The target is small ribosomal subunit protein bS20.

Target sequence: MANHKSAEKRHRQSKIRNARNTHIRSTMRSYVKKLRLAIADGDVETAKSLLEKTVPYIDKAATKGVIHKATASRKIGRLTKLVSQAEAAK

Starting binder sequence: SIEAFVREFIEEHGDDSTSLEDKVDFLRIFLRILARLFPDARDALRRLAERVESVESDDELRQIVDEAQRVLAAATGDPEVEQAFSSFFRALLD

All structures and outcomes here come from a prediction model, and real binding may differ.

Problem: Trial 1 applies F9Y/E12R/I29F to the starting binder, the initial baseline. In helix 1, Phe9 rests against target Arg36 and Glu12 forms a salt bridge with it; Ile29 in helix 2 touches target Lys33, Arg36 and Leu37. What happens?

Solution: The variant is predicted to bind worse and cannot be placed reliably. Arg12 may be repelled by the arginine that Glu12 attracted.

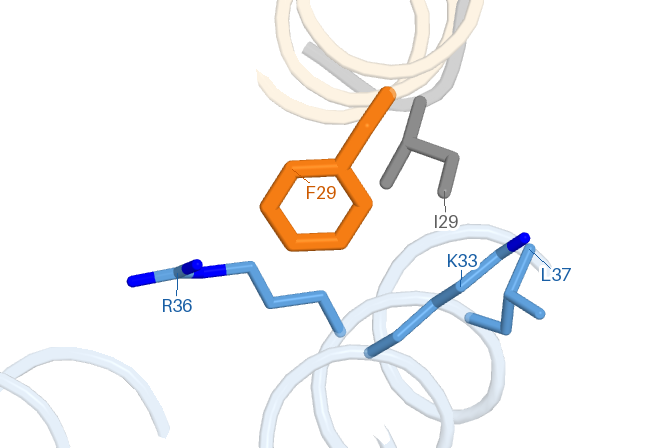
I29F overlaid on the baseline pose near target Lys33, Arg36 and Leu37, with the old side chain gray, the new one orange and target residues blue. Dashes in these pictures mark polar contacts in a single prediction; the text counts only contacts that most of the models share.

Problem: Trial 2 makes E11R/R32E/R36F/L37F. Binder Glu11 and Arg32 pair with target Arg78 and Asp41, respectively; binder Arg36 touches target Gly42, and binder Leu37 grazes the target's last helix. How does it fare?

Solution: Predicted binding is worse, with no dependable pose. Both charge reversals probably turn attraction into repulsion.

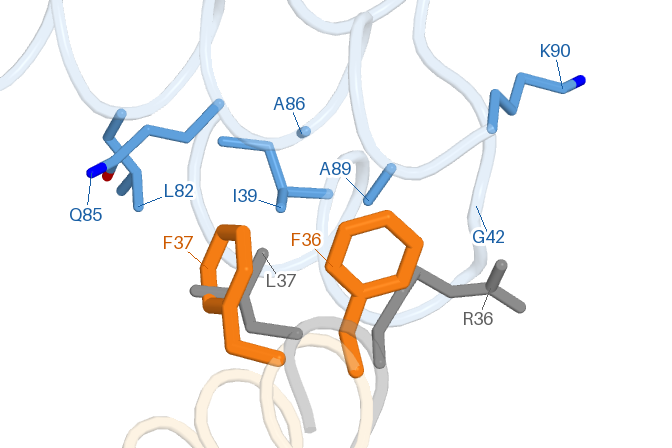
R36F/L37F overlaid on the baseline pose near target Gly42, Leu82 and Ala86.

Problem: Trial 3 is F9N/E12K/R36M. Binder Phe9 and Glu12 engage target Arg36, while binder Arg36 meets target Gly42. What follows?

Solution: The model predicts worse binding and leaves the placement uncertain. Lys12 may repeat the charge conflict, and asparagine offers less nonpolar surface than phenylalanine.

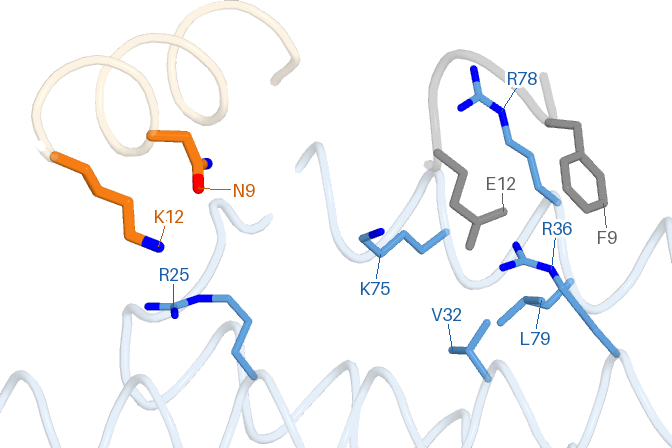
F9N/E12K overlaid on the baseline pose near target Arg36, Lys75 and Arg78.

Problem: Trial 4 introduces F5V/E8K/R32Q. Binder Phe5 touches target Leu82, and binder Glu8 and Arg32 pair with target Lys81 and Asp41. What is the effect?

Solution: Worse binding is predicted, without a trustworthy pose. Neither Lys8 nor Gln32 can keep the old salt bridge, a plausible cost.

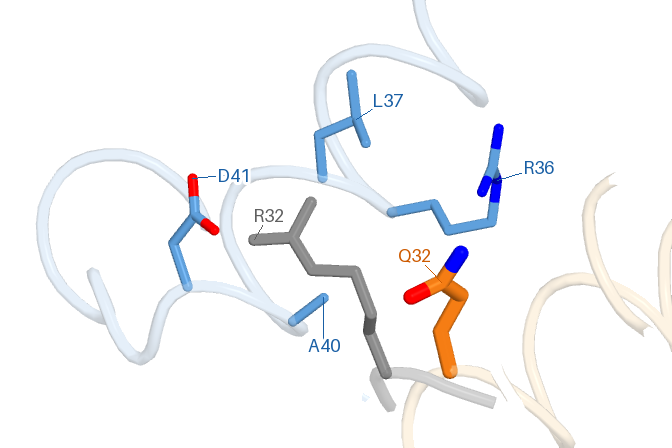
R32Q near target Leu37, Ala40 and Asp41.

Problem: Trial 5 tests D16F/I29Q. Binder loop residue Asp16 pairs with target Arg29, and binder Ile29 lies against target Lys33, Arg36 and Leu37. Better or worse?

Solution: It is expected to bind worse, and its docking is unresolved. Losing the charge pair or putting a polar amide beside target Leu37 could be responsible.

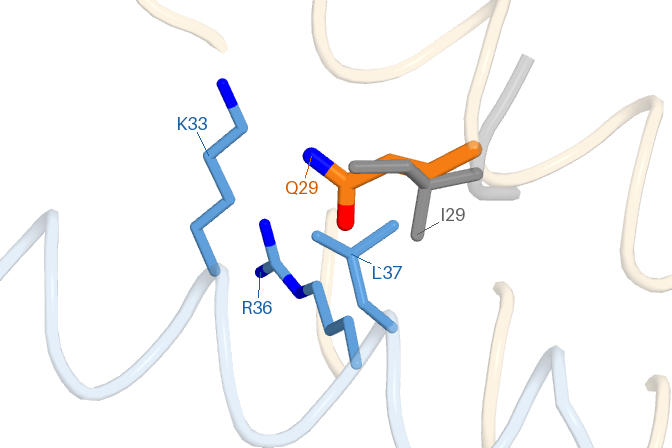
I29Q near target Lys33, Arg36 and Leu37.

Problem: Trial 6 makes R32L/R36Y in helix 2. Binder Arg32 contacts target Ala40 and Asp41, and binder Arg36 touches target Gly42. What results?

Solution: The prediction is worse binding, with no settled pose. Removing positive charge near target Asp41 is a likely reason.

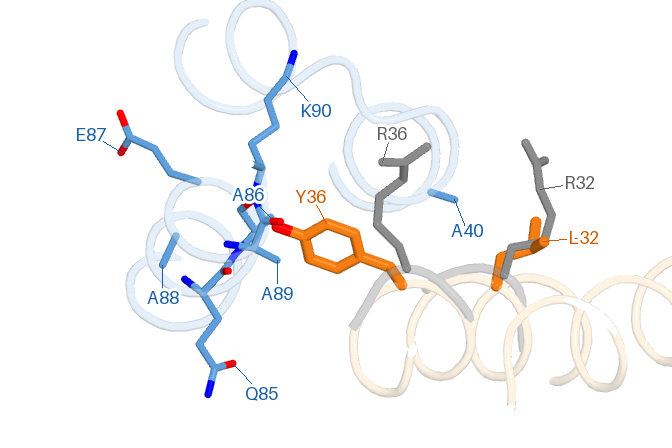
R32L/R36Y overlaid on the baseline pose near target Ala40, Gln85 and Ala89.

Problem: Trial 7 combines H13M/D16G/D22E/L37Q. Binder His13 hydrogen-bonds to target Arg36, and binder Asp16 pairs with target Arg29. Binder Asp22 has no lasting contact, and binder Leu37 only brushes the target's last helix. How does it compare?

Solution: Computed binding is worse and the placement unreliable. The polar contacts of His13 and Asp16 may matter in this baseline, but no mutation is isolated.

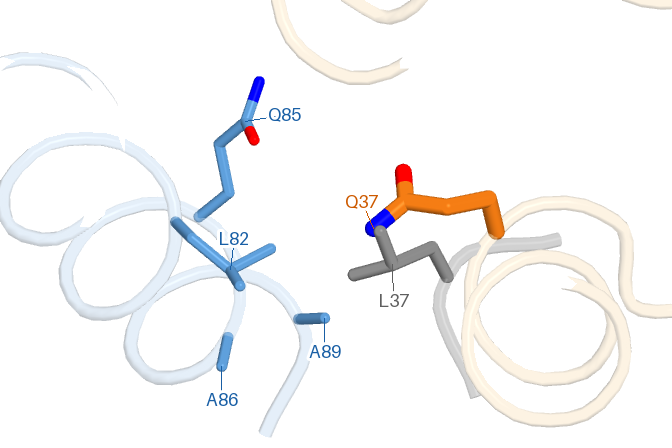
L37Q overlaid on the baseline pose near target Leu82, Gln85 and Ala86.

Problem: Trial 8 is E12R/R36K. Binder Glu12 pairs with target Arg36, and binder Arg36 touches target Gly42. What does the model expect?

Solution: It expects worse binding and finds no firm pose. Since R36K preserves charge, the reversal at binder position 12 is the likelier cause.

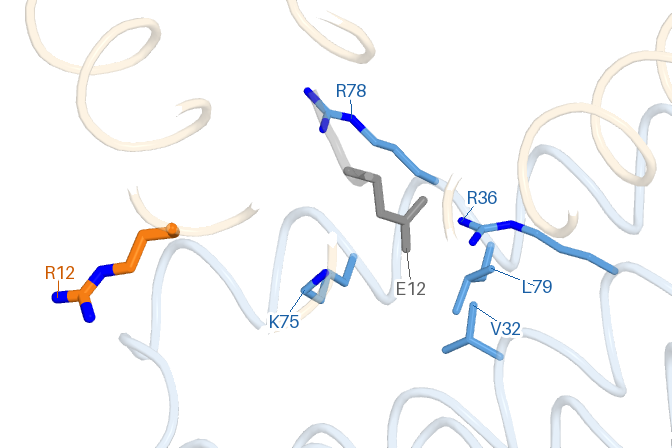
E12R overlaid on the baseline pose near target Arg36, Lys75 and Arg78.

Problem: Trial 9 makes R28E/I29A in helix 2. Binder Arg28 grazes target Leu37, while binder Ile29 touches target Lys33, Arg36 and Leu37. What happens?

Solution: This variant is predicted to bind better and becomes the baseline. The binder shifts: Glu28 lies against target Leu37, Ala29 against target Arg36, and Phe5 reaches target Ile39. The His13 hydrogen bond to target Arg36 and the Asp16 bridge to target Arg29 disappear. Reduced bulk may allow a new fit, or the added negative charge may suit this basic surface.

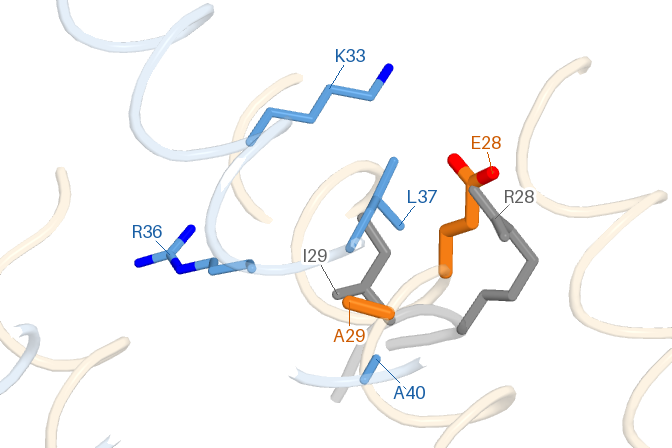
R28E/I29A near target Lys33, Arg36, Leu37 and Ala40.

Problem: Trial 10 introduces E8H/F9L/D16W/R36W. Binder Glu8 pairs with target Lys81, and binder Asp16 with target Arg36 and Lys75. Binder Phe9 touches target Arg36, Ile39 and Leu82, and binder Arg36 hydrogen-bonds to the backbone of target Ala40. What is the outcome?

Solution: Predicted binding is far worse, with no credible pose. Giving up the salt bridges while adding bulky tryptophans may be too disruptive.

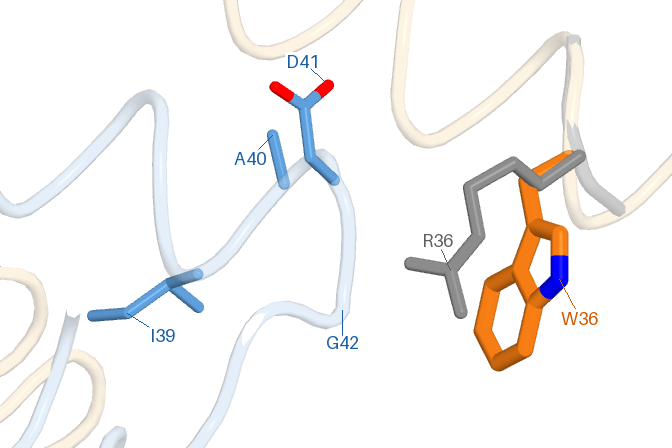
R36W overlaid on the baseline pose near target Ala40, Asp41 and Gly42.

Problem: Trial 11 tests E8Y/E11R/E28K. Binder Glu8 contacts target Lys81, Leu82 and Gln85; binder Glu11 skims target Arg78, and binder Glu28 touches target Leu37. How does it fare?

Solution: The model predicts worse binding and cannot position the binder confidently. Trading acids for bases probably suits this positively charged target poorly.

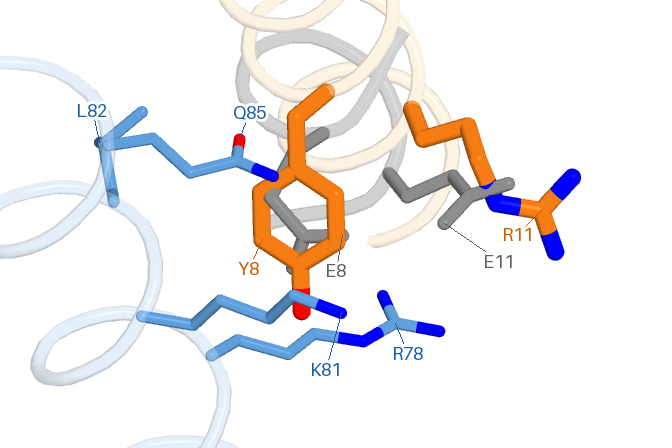
E8Y/E11R near target Arg78, Lys81, Leu82 and Gln85.

Problem: Trial 12 makes E21Q/E28A/A29V/R32M in helix 2. Binder Glu21 and Arg32 pair with target Arg29 and Asp41, while binder Glu28 and Ala29 touch target Leu37 and Arg36. What follows?

Solution: Far worse binding is predicted, and the pose is uncertain. The stripped charges, including the partner of target Asp41, may explain it.

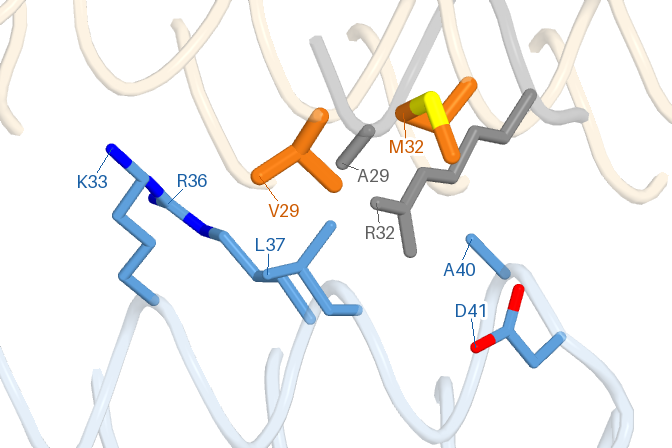
A29V/R32M near target Arg36, Leu37 and Asp41.

Problem: Trial 13 is F5L/E8Y/I33A. Binder Phe5 touches target Ile39, Leu82, Gln85 and Ala86; binder Glu8 pairs with target Lys81, and binder Ile33 meets target Ala40. Better or worse?

Solution: It is predicted to bind better and becomes the baseline. Leu5 keeps target Gln85 and Ala86, Tyr8 lies against target Lys81 and Gln85, and Ala33 still meets target Ala40. Binder Phe9 gains target Ala40, while binder Glu12 loses its bridge to target Lys75. Smaller side chains may let the helices nest more closely. E8Y also appeared in trial 11, which suggests that its companions caused that setback.

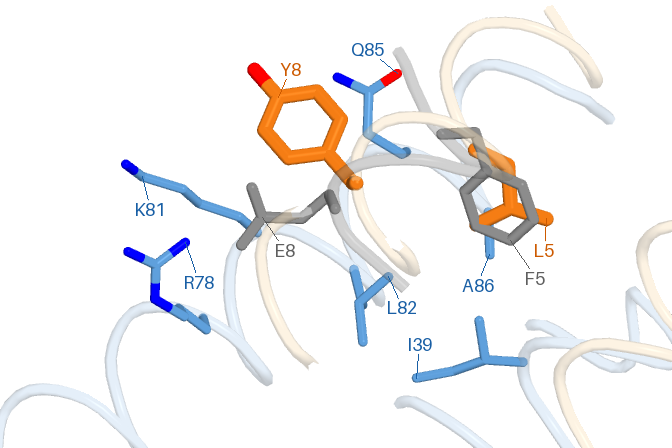
F5L/E8Y near target Ile39, Lys81, Leu82 and Gln85.

Problem: Trial 14 combines E21A/A29F/E82R. Binder Glu21 pairs with target Arg29, binder Ala29 touches target Arg36 and Leu37, and Glu82 in binder helix 5 has no steady contact. What results?

Solution: Better binding is predicted, so these mutations carry forward. Phe29 spans target Arg36, Ala40 and Leu82; Ala21 only grazes target Arg29, and Arg82 stays out of contact. Binder Leu5 and Tyr8 leave target Gln85, but Tyr8 now lies against target Arg78 and Arg36, hydrogen-bonding to the latter. This repacking may outweigh the lost salt bridge. Phenylalanine at position 29 fared differently in trial 1, so context seems to matter.

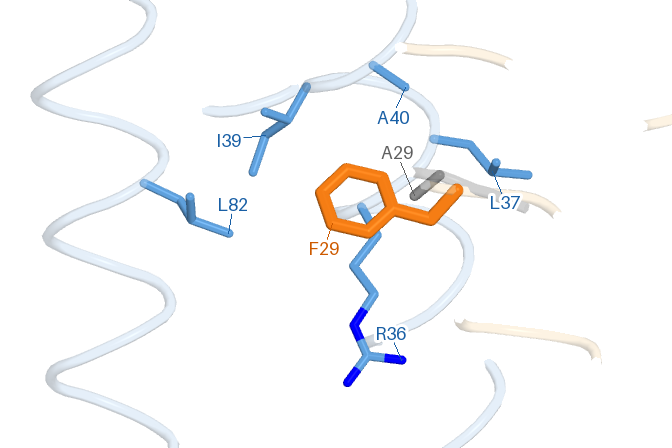
A29F near target Arg36, Ala40 and Leu82.

Problem: Trial 15 makes H13M/D16S/S17K/F29A. Binder His13, Asp16 and Ser17, around the end of helix 1, have no steady contacts here; binder Phe29 touches target Arg36, Ala40 and Leu82. What is the effect?

Solution: Predicted binding is better, giving a new baseline. Met13, Ser16 and Lys17 make no steady contacts, and Ala29 only brushes the target. Binder Ala4, Leu5 and Glu12 gain packing against target Gln85, Leu82 and Arg78, respectively. Helix 1 may seat better, although both directions of the swap at position 29 have accompanied gains, so size alone explains little.

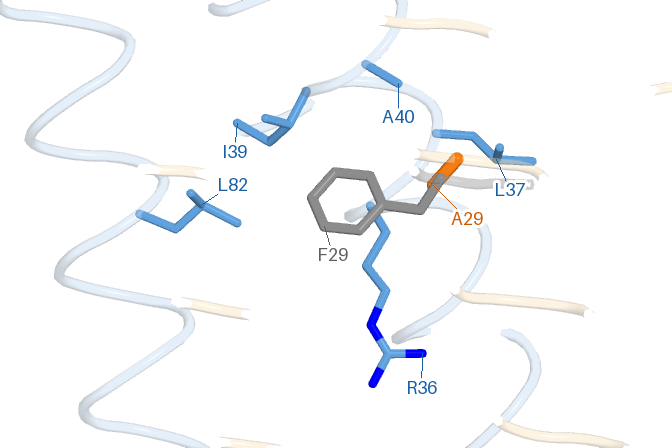
F29A near target Arg36, Leu37, Ala40 and Leu82.

Problem: Trial 16 introduces T18P/G77E in binder loops, where neither old residue steadily touches the target. What happens?

Solution: Predicted binding is about the same, and the baseline stays. Neither new residue engages the target, which probably explains it, though binder Ala4 loses touch with target Gln85.

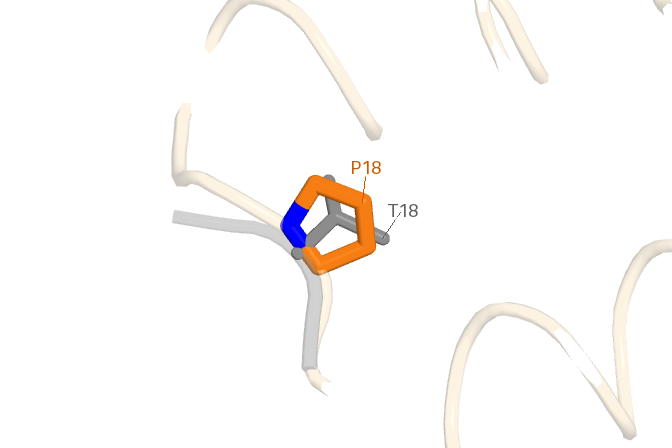
T18P, with no target residue close enough to draw.

Problem: Trial 17 tests V24K/P79E/F85Q in binder helices 2 and 5, at positions without lasting target contacts. How does it compare?

Solution: The model predicts essentially unchanged binding, so the mutations are not kept. They remain off the interface. Binder Glu11 gains a bridge to target Arg78 and binder Arg36 leaves target Gly42, changes that may offset each other.

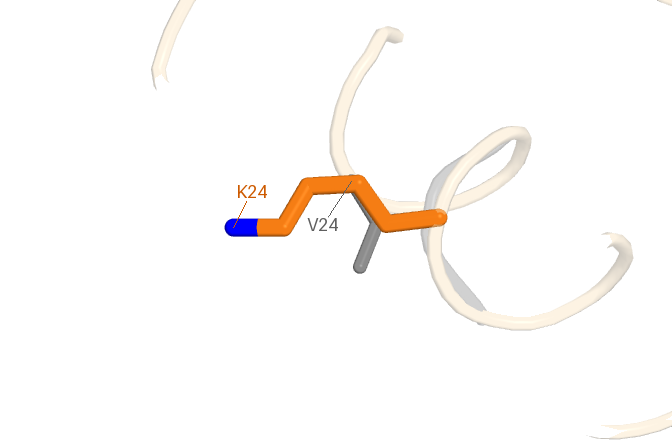
V24K, with no target residue near enough to show.

Problem: Trial 18 is Y8T/E11M/R46Q. Binder Tyr8 hydrogen-bonds to target Arg36 and touches target Arg78, Leu79 and Leu82. Binder Glu11 rests against target Arg78, and Arg46 in binder helix 3 grazes target Asp41. What is the outcome?

Solution: It is predicted to bind far worse, with no reliable placement. Threonine is probably too short to replace the tyrosine, though the lost charges may contribute.

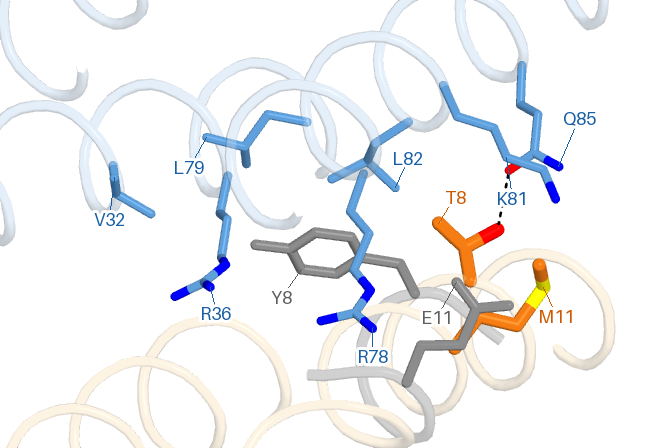
Y8T/E11M near target Arg36, Arg78, Leu79 and Leu82.

The best design comes from trial 15 and is predicted to bind far better than the start, with a confidently modelled interface. It carries F5L/E8Y/H13M/D16S/S17K/E21A/R28E/I29A/I33A/E82R.

Final sequence: SIEALVRYFIEEMGDSKTSLADKVDFLEAFLRALARLFPDARDALRRLAERVESVESDDELRQIVDEAQRVLAAATGDPEVRQAFSSFFRALLD

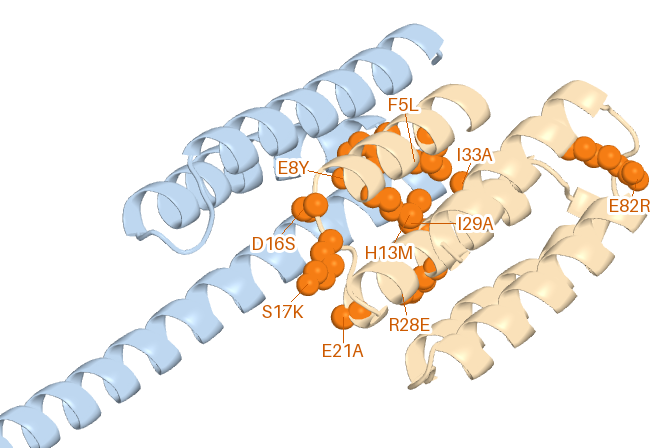
The final complex, with the target pale blue, the binder pale orange and side chains that differ from the start as orange spheres.

Mutations always came in groups, so lessons about single positions are inferences. The predictions favor acidic side chains facing the target's basic helices. Binder Glu12 pairs with target Arg36, Lys75 and Arg78, and binder Asp15 with target Arg74 and Arg78. Binder Asp22, Asp25 and Glu28 cover target Arg29 and Lys33. Near target Asp41 the preference reverses: binder Arg32 supplies a salt bridge, and binder Arg36 hydrogen-bonds to the backbone of target Ala40.

For packing, the predictions favor tyrosine at binder position 8, whose ring and hydroxyl suit target Arg36, Arg78, Leu79 and Leu82. Nonpolar side chains support it, with binder Leu5 against target Leu82, binder Phe26 against target Arg36 and a small Ala33 against target Ala40. Binder position 29 accepts alanine or phenylalanine, depending on context. The changes to avoid, according to the predictions, are positive charges at binder positions 11, 12 and 28, replacing binder Arg32 or Arg36, and shortening binder Tyr8.